# Editing a nanobody against a periplasmic heavy metal sensor

The target, a periplasmic heavy metal sensor from Chlorobiales: MKRIIFFSWLCLIAALPVQAQERTREGLDWTIQQLSARLKLTPEQEKKIEAIIYDTQEALKKDRESAEGNRWALMRAWRERIQEMDAKIESELQDEQKALYEELKKERRERMMQRIRERRGE

The starting nanobody: EVQLQASGGGLVQAGGSLRLSCAASGRTSSDYIMAWFRQAPGKEREFVTAILLKTGSTSYTDSVKGRFTISRDNAKNTVYLEMNSLKPEDTAVYYCATDSYFGFFFPFDPEDYRYWGQGTQVTVSS

Co-folded model of the target and the binder:
């Protein structure tokens, strides 16, 4: 039984910042399911990549808290975190899976470039 | 440019149901994900649920699993949130969002979504 589940206590959790939600693995399961379907991951690869993504989520959260509104420093730190995540994920993949992962990385780069172009077009 | 119109909120008694809609206009083919967030008075905006538009795959925060259902109608560029067994703690302004910066990698952070609807109020009385 978790201290956050929660008959009468549930209201107290809803009144606080959602710390347990930020540490929950449910959304991580969904991310892994999507990656596994697209990359054809083995169960062992799923487990290792799940840990990598979890660590990245925690680092991104801390970077946001530390940046105190400095958007450029935050975006640079996030880019570095994502590059580190990608390298760790790729180290768990075979060559065919790496090619599929490159397609995902390209999609992400395109979204980043689109946001940069829109900001510069102010 | 995408515009999102959220609607369907209202006042219901605990145990009741509501269906929210989020209609998108101006959408290009690049959008992968639509999500619902909610914000209760005095609290931060929090993730409720998301759907991948291409596959229909869904994710839910624990507090709504089994009670809320997200669905899509891609022909109408609309997603729906069916909310059943509503509780007073579900009281919030509900927002739909799309064009996440990280896509399905990290769908939970509201700062990652570029386009937002105005919100629709859901109030659940005890």
């Amino acid at each position: 039984m978790k201290r956050i589940i929660f008959f009468s206590w549930l209201c107290l959790i809803a009144a606080l910042p959602v710390q347990a939600q930020e540490r929950t693995r449910e959304g991580l399961d969904w991310t892994i399911q999507q990656l596994s379907a697209r990359l054809k991951l083995t169960p062992e690869q799923e487990k290792k990549i799940e840990a990598i993504i979890y660590d990245t989520q925690e680092a991104l959260k801390k970077d946001r808290e530390s940046a105190e509104g400095n958007r450029w420093a935050l975006m640079r730190a996030w880019r570095e975190r994502i590059q580190e995540m990608d390298a760790k994920i790729e180290s768990e993949l075979q060559d065919e899976q790496k090619a599929l992962y490159e397609e995902l990385k390209k999609e992400r780069r395109e979204r980043m470039m689109q946001r940069i172009r829109e900001r510069r077009g102010e | 440019e995408v515009q999102l119109q959220a609607s369907g909120g209202g006042l219901v008694q605990a145990g009741g149901s509501l269906r929210l809609s989020c209609a998108a206009s101006g959408r290009t083919s690049s959008d992968y994900i639509m999500a619902w967030f909610r914000q209760a008075p005095g609290k931060e905006r929090e993730f409720v649920t998301a759907i991948l538009l291409k596959t229909g795959s869904t994710s839910y925060t624990d507090s709504v699993k089994g009670r809320f259902t997200i669905s899509r109608d891609n022909a109408k560029n609309t997603v729906y949130l069916e909310m059943n067994s509503l509780k007073p703690e579900d009281t919030a302004v509900y927002y739909c969002a799309t064009d996440s910066y990280f896509g399905f990698f990290f769908p939970f952070d509201p700062e990652d979504y570029r386009y937002w609807g105005q919100g629709t109020q859901v109030t659940v009385s005890s």

The site is mostly helical. The binder's CDR2 lies against target Trp30 and Gln34, while a phenylalanine-rich CDR3 covers a hydrophobic patch bordered by target Arg64 and Arg115. Numbering runs sequentially along each chain, not by an antibody scheme.

Every structure and outcome here is computed rather than measured. Each round edits the running best, initially the starting nanobody.

## Round 1: S100H

Problem: Would S100H hurt the binder's grip on the target?

Solution: Yes, predicted binding weakens greatly. Ser100 in CDR3 only grazes target Arg111 and Arg115, and histidine merely brushes Arg111. The pose shifts, and CDR2 loses hydrogen bonds to target Trp30 and Gln34. The ring may be too bulky here.

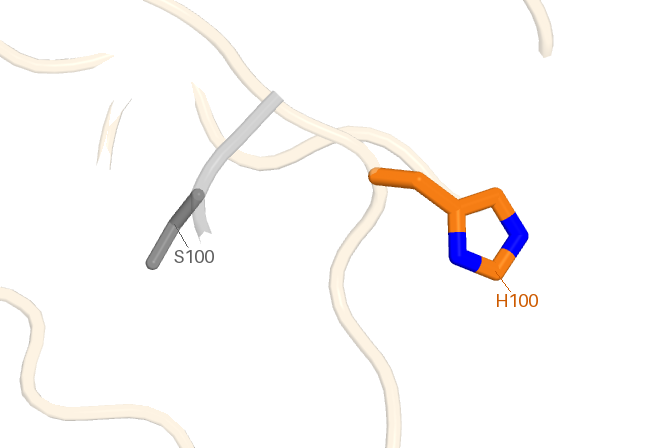
S100H with the old binder laid onto the new pose, the old side chain gray and the new orange; target residues, blue in close-ups, are too distant to appear. These views use one predicted model apiece and draw its polar contacts as dashes; the text counts only contacts that most of the models share.

## Round 2: E111Y

Problem: Is the E111Y variant a stronger or weaker binder than the running best?

Solution: Stronger, by prediction. Glu111 in CDR3 rests against target Arg64. Tyrosine keeps that contact and reaches target Trp78, while binder Phe106 trades target Ile53 for Ile82. An aromatic ring plausibly suits this edge of the hydrophobic patch. E111Y is carried forward.

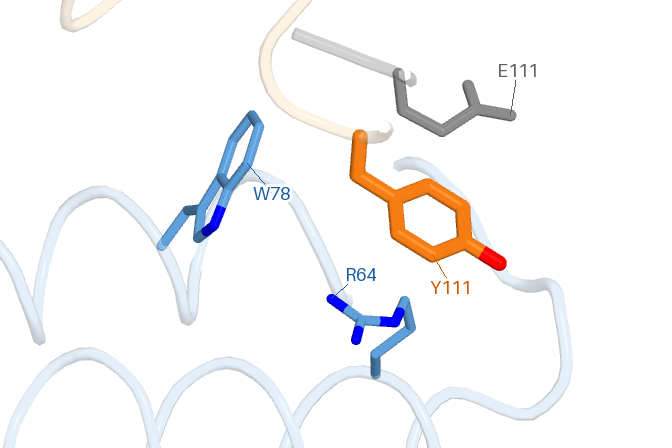
E111Y beside target Arg64 and Trp78.

## Round 3: Y101I

Problem: Determine whether binding rises after Y101I.

Solution: Yes, predicted binding rises. Both CDR3 residues lie against target Met112 and Arg115 and make a backbone hydrogen bond to target Arg111. Isoleucine gives up tyrosine's hydrogen bond to target Arg119 but adds contact with target Arg108, and binder Tyr115 gains a hydrogen bond to target Glu118. The compact side chain may nest better among the arginines' nonpolar stems. Y101I is kept.

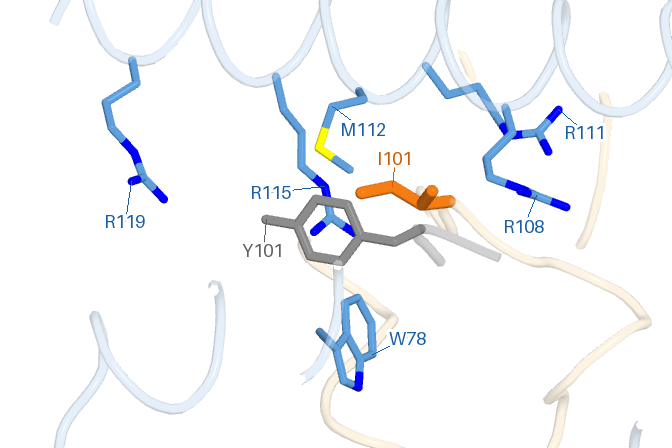
Y101I among target Arg108, Arg111, Met112, Arg115 and Arg119.

## Round 4: S100N

Problem: True or false: compared with the running best, S100N changes binding very little.

Solution: False; modelled binding deteriorates. Ser100 now makes a backbone hydrogen bond to target Arg111, which asparagine loses. Its binder neighbours Asp99 and Ile101 lose their backbone bonds to the target too, suggesting that even modest extra bulk disturbs this stretch.

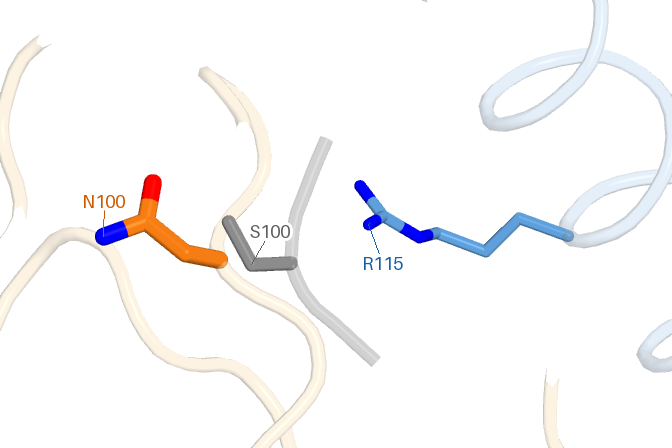
S100N near target Arg115.

## Round 5: F104W

Problem: Would F104W loosen the binder's hold?

Solution: Yes, binding is predicted to weaken. Phe104 in CDR3 sits against target Trp30, Thr31, Gln34 and Leu35. Tryptophan reaches further, to target Arg38 and Leu104, but binder Leu52, Thr58 and Phe106 each lose a contact. The larger ring probably displaces its neighbours.

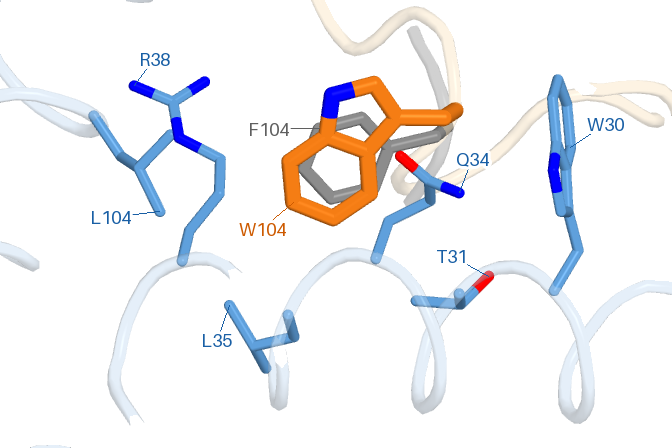
F104W among target Trp30, Thr31, Gln34, Leu35, Arg38 and Leu104.

## Round 6: Y111F

Problem: Does Y111F make a stronger or weaker binder?

Solution: Neither; the prediction is about on par with the running best. Tyrosine leans on target Arg64, whereas phenylalanine only skims it. The hydroxyl seems dispensable, as does close contact with that arginine. Tyr111 stays.

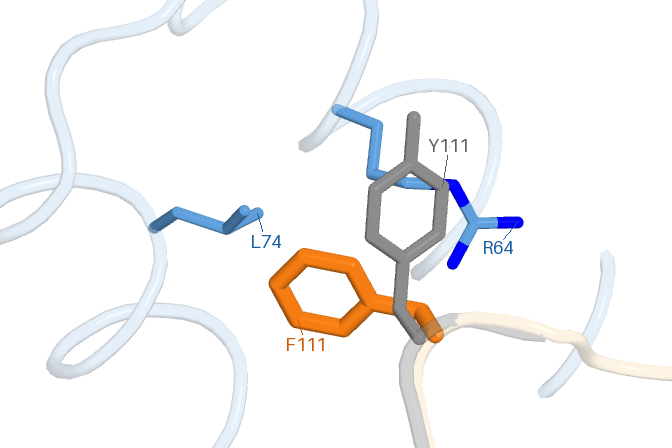
Y111F near target Arg64 and Leu74.

## Round 7: Y111K

Problem: Determine whether binding rises after Y111K.

Solution: No, computed binding falls sharply. Lysine still touches target Arg64, but binder Tyr32, Phe102 and Phe106 lose contact with target Arg111, Arg108 and Ile82, respectively. Charge repulsion could contribute, as could the loss of a ring that supports CDR3.

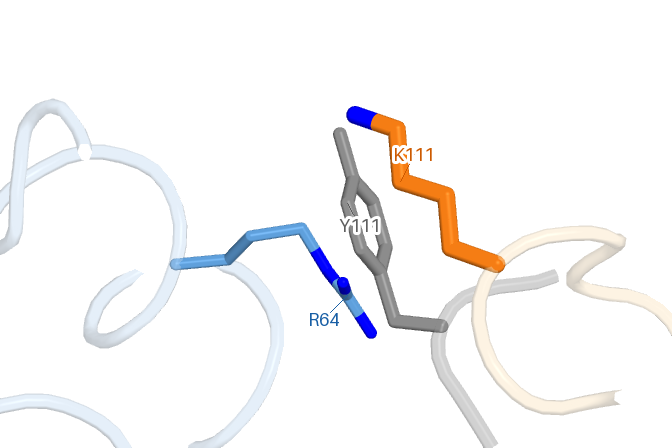
Y111K beside target Arg64.

## Round 8: Y111E

Problem: True or false: Y111E changes binding very little.

Solution: False; predicted binding deteriorates badly. The restored glutamate forms a salt bridge with target Arg64, yet the same contacts disappear as with lysine. Since both charges fare poorly and phenylalanine holds level, the aromatic ring is probably what matters.

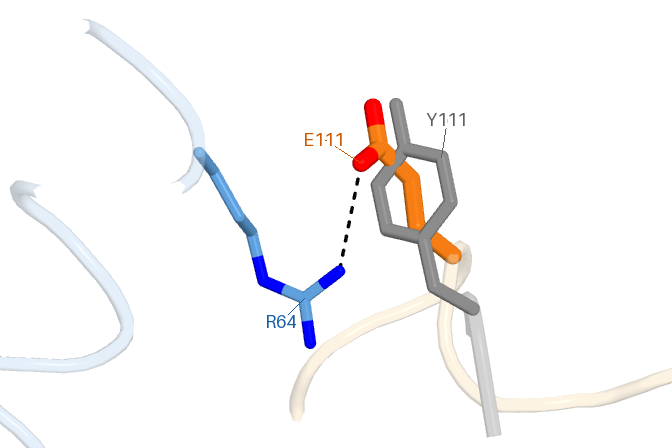
Y111E beside target Arg64.

## Round 9: L52F

Problem: Would L52F hurt the binder's grip?

Solution: Yes, modelled binding is far weaker. Leu52 in CDR2 touches both target Trp30 and Gln34, while phenylalanine keeps only Trp30. Binder Tyr115 also loses its hydrogen bond to target Glu118. A flat ring may fit this spot less well than a branched chain.

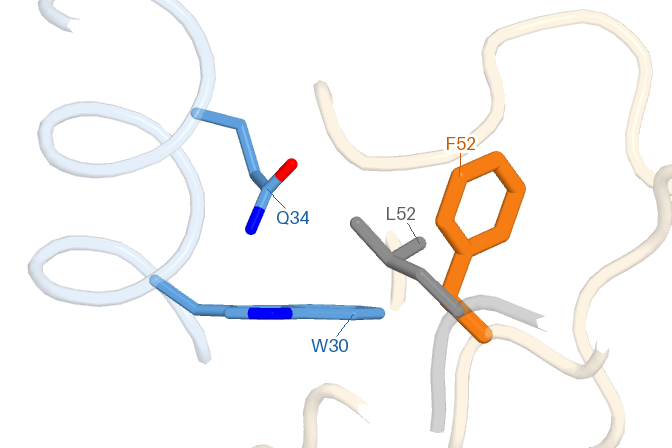
L52F beside target Trp30 and Gln34.

## Round 10: A50M

Problem: Is the A50M variant stronger or weaker than the running best?

Solution: Weaker, in the prediction. Alanine and methionine at this CDR2 position both touch target Trp30, but with methionine, binder Ile33 and Leu52 lose their hold on it. The longer side chain seems to crowd an already filled space.

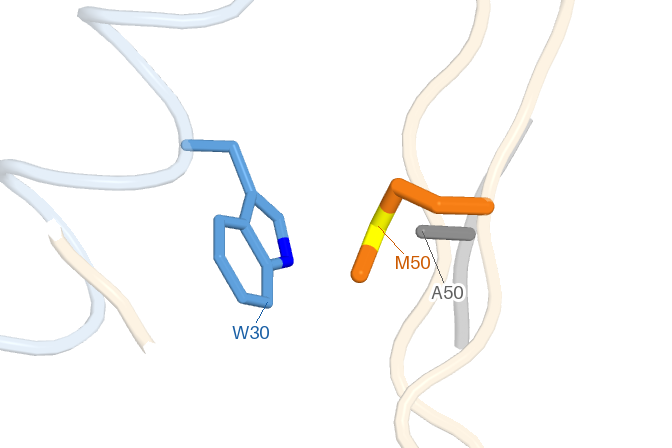
A50M against target Trp30.

## Round 11: S100D

Problem: Determine whether binding rises after S100D.

Solution: No, predicted binding drops steeply. Aspartate replaces serine's backbone hydrogen bond to target Arg111 with a salt bridge. However, the pose shifts, binder Asp99 loses its backbone bond to target Arg115, and binder Ile101 leaves target Met112. Charge pairing apparently cannot make up for the disturbed loop.

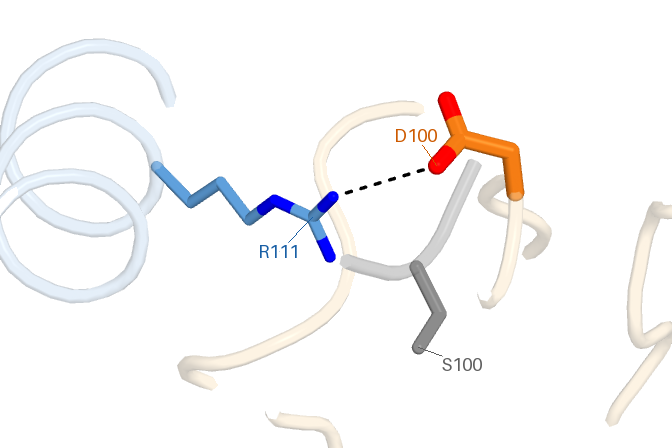
S100D beside target Arg111, with the old binder laid onto the new pose.

## Round 12: L52T

Problem: True or false: L52T leaves binding nearly unchanged.

Solution: False; computed binding is far worse. Threonine, like phenylalanine, keeps target Trp30 and loses Gln34, with no other contact changes. Smaller and larger replacements both fall short, suggesting that leucine's shape is what spans the pair.

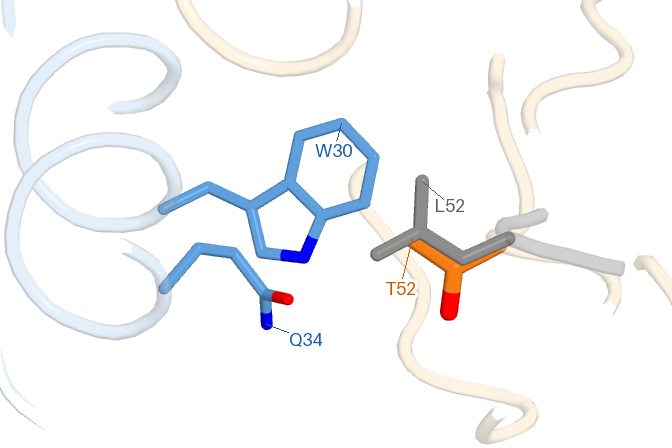
L52T beside target Trp30 and Gln34.

## Round 13: S57D

Problem: Would S57D weaken the binder's hold?

Solution: Yes, by a wide predicted margin. Ser57 in CDR2 hydrogen-bonds to target Trp30 and Gln34, while aspartate retains only the Gln34 bond. The missing bond, and the cost of stripping water from a charged group, may explain the drop.

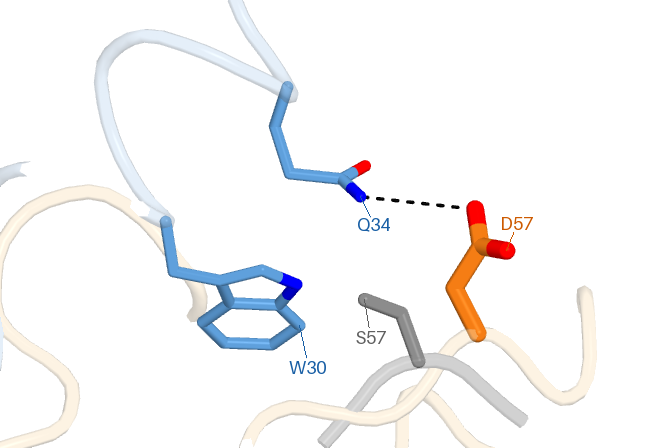
S57D beside target Trp30 and Gln34.

## Round 14: S57R

Problem: Is the S57R variant a stronger or weaker binder?

Solution: Much weaker, as modelled. Arginine abandons both of serine's hydrogen bonds for a salt bridge with target Glu26. The pose shifts, and binder Ala50 and Thr58 lose their contacts with target Trp30. Both replacements at 57 forfeit the bond to Trp30, which points to its importance.

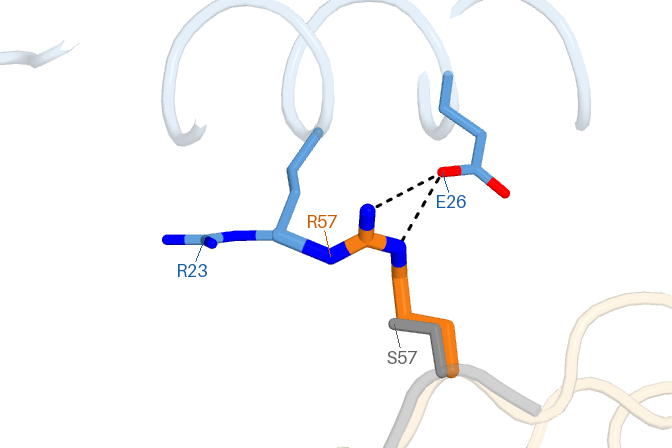
S57R near target Arg23 and Glu26, with the old binder laid onto the new pose.

## Round 15: F108R

Problem: Determine whether binding rises after F108R.

Solution: Yes, it is predicted to rise. Phe108 in CDR3 touches target Gln57. Arginine instead lies against the target's loop residues Glu26 and Gly27, forming a salt bridge with Glu26. Binder Ala50 loses contact with target Trp30, but CDR2 keeps its hydrogen bonds, which may be why reaching Glu26 helps from here. F108R is carried forward.

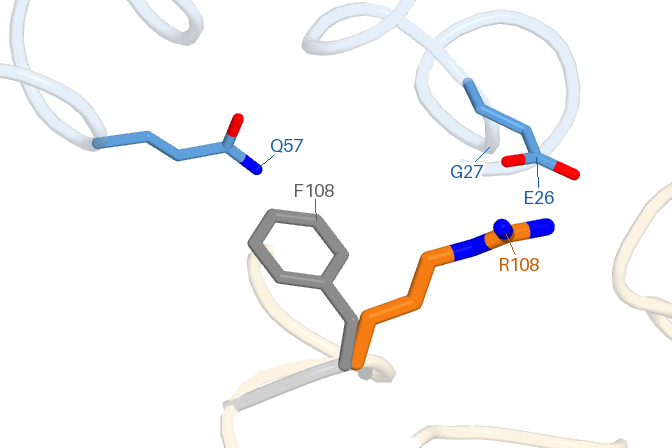
F108R with target Glu26, Gly27 and Gln57.

## Round 16: R27L

Problem: True or false: R27L changes binding very little.

Solution: False; predicted binding deteriorates sharply. Arg27 in CDR1 forms a salt bridge with target Glu118, whereas leucine finds no stable partner. The pose shifts, and CDR2 loses hydrogen bonds to target Trp30 and Gln34. The bridge may help hold the whole binder in position.

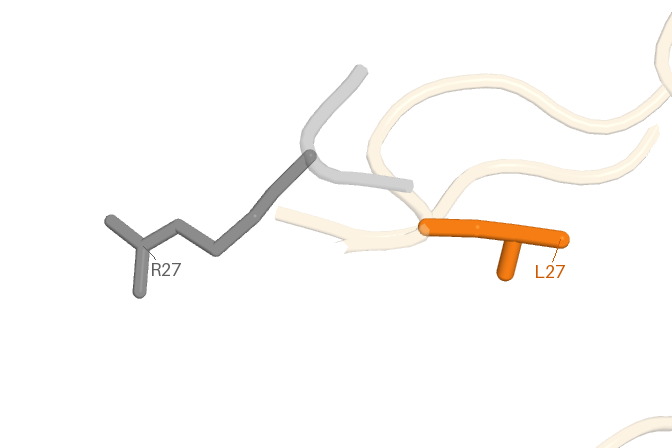
R27L with the old binder laid onto the new pose and no target residue near enough to draw.

## Round 17: S100Y

Problem: Would S100Y hurt the binder's grip?

Solution: Yes, computed binding weakens greatly. Tyrosine loses serine's backbone hydrogen bond to target Arg111 and hardly touches that residue. Binder Arg27 also loses its bridge to target Glu118. Every replacement tried at 100 is larger than serine and fares worse, consistent with limited room in the loop.

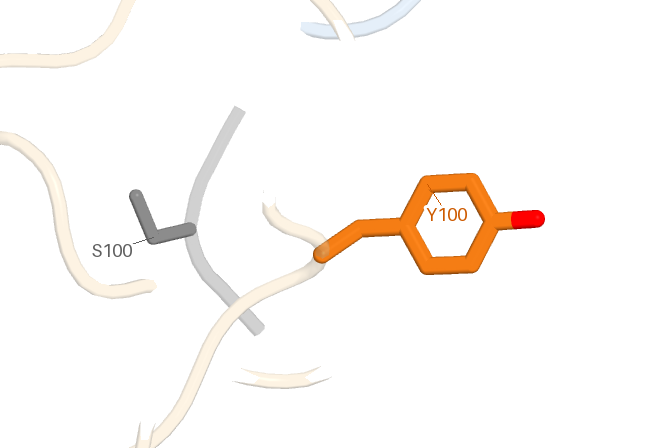
S100Y with the old binder laid onto the new pose and no target residue near enough to draw.

## What this target wants from a binder

The best design carries Y101I, F108R and E111Y: EVQLQASGGGLVQAGGSLRLSCAASGRTSSDYIMAWFRQAPGKEREFVTAILLKTGSTSYTDSVKGRFTISRDNAKNTVYLEMNSLKPEDTAVYYCATDSIFGFFFPRDPYDYRYWGQGTQVTVSS

It is predicted to bind far better than the starting nanobody, and its modelled interface is confident.

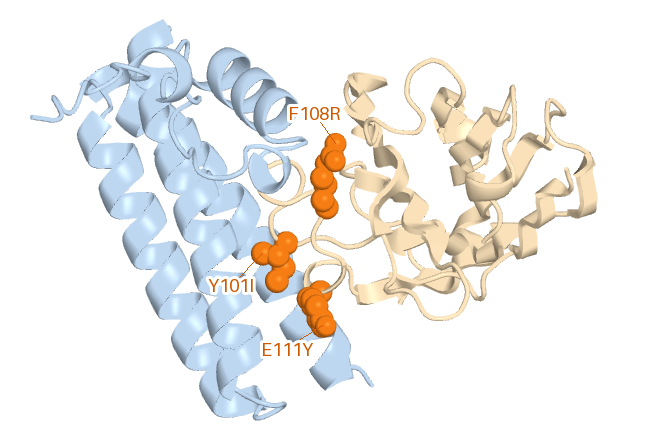
The final complex, target pale blue and binder pale orange, with side chains that differ from the start as orange spheres.

The predictions favor a close fit around target Trp30 and Gln34, with binder Leu52 spanning both, Ser57 hydrogen-bonding to both, a small residue at 50, and phenylalanine rather than tryptophan at 104. Binder Phe102, Phe105 and Phe106 cover the hydrophobic patch that includes target Leu35, Ile53, Leu60, Trp78, Ile82 and Met85, though no round tests them.

Elsewhere in the binder, they favor serine at 100, a compact hydrophobic isoleucine at 101 against target Met112, and an aromatic ring at 111 near target Arg64. Arginines at binder positions 27 and 108 pair with target Glu118 and Glu26 at opposite ends of the site.

They disfavor added bulk at binder positions 50, 100 and 104, reshaping Leu52, removing Arg27, and either charge at 57 or 111. A new salt bridge appears to help only when the surrounding hydrogen bonds and packing largely survive.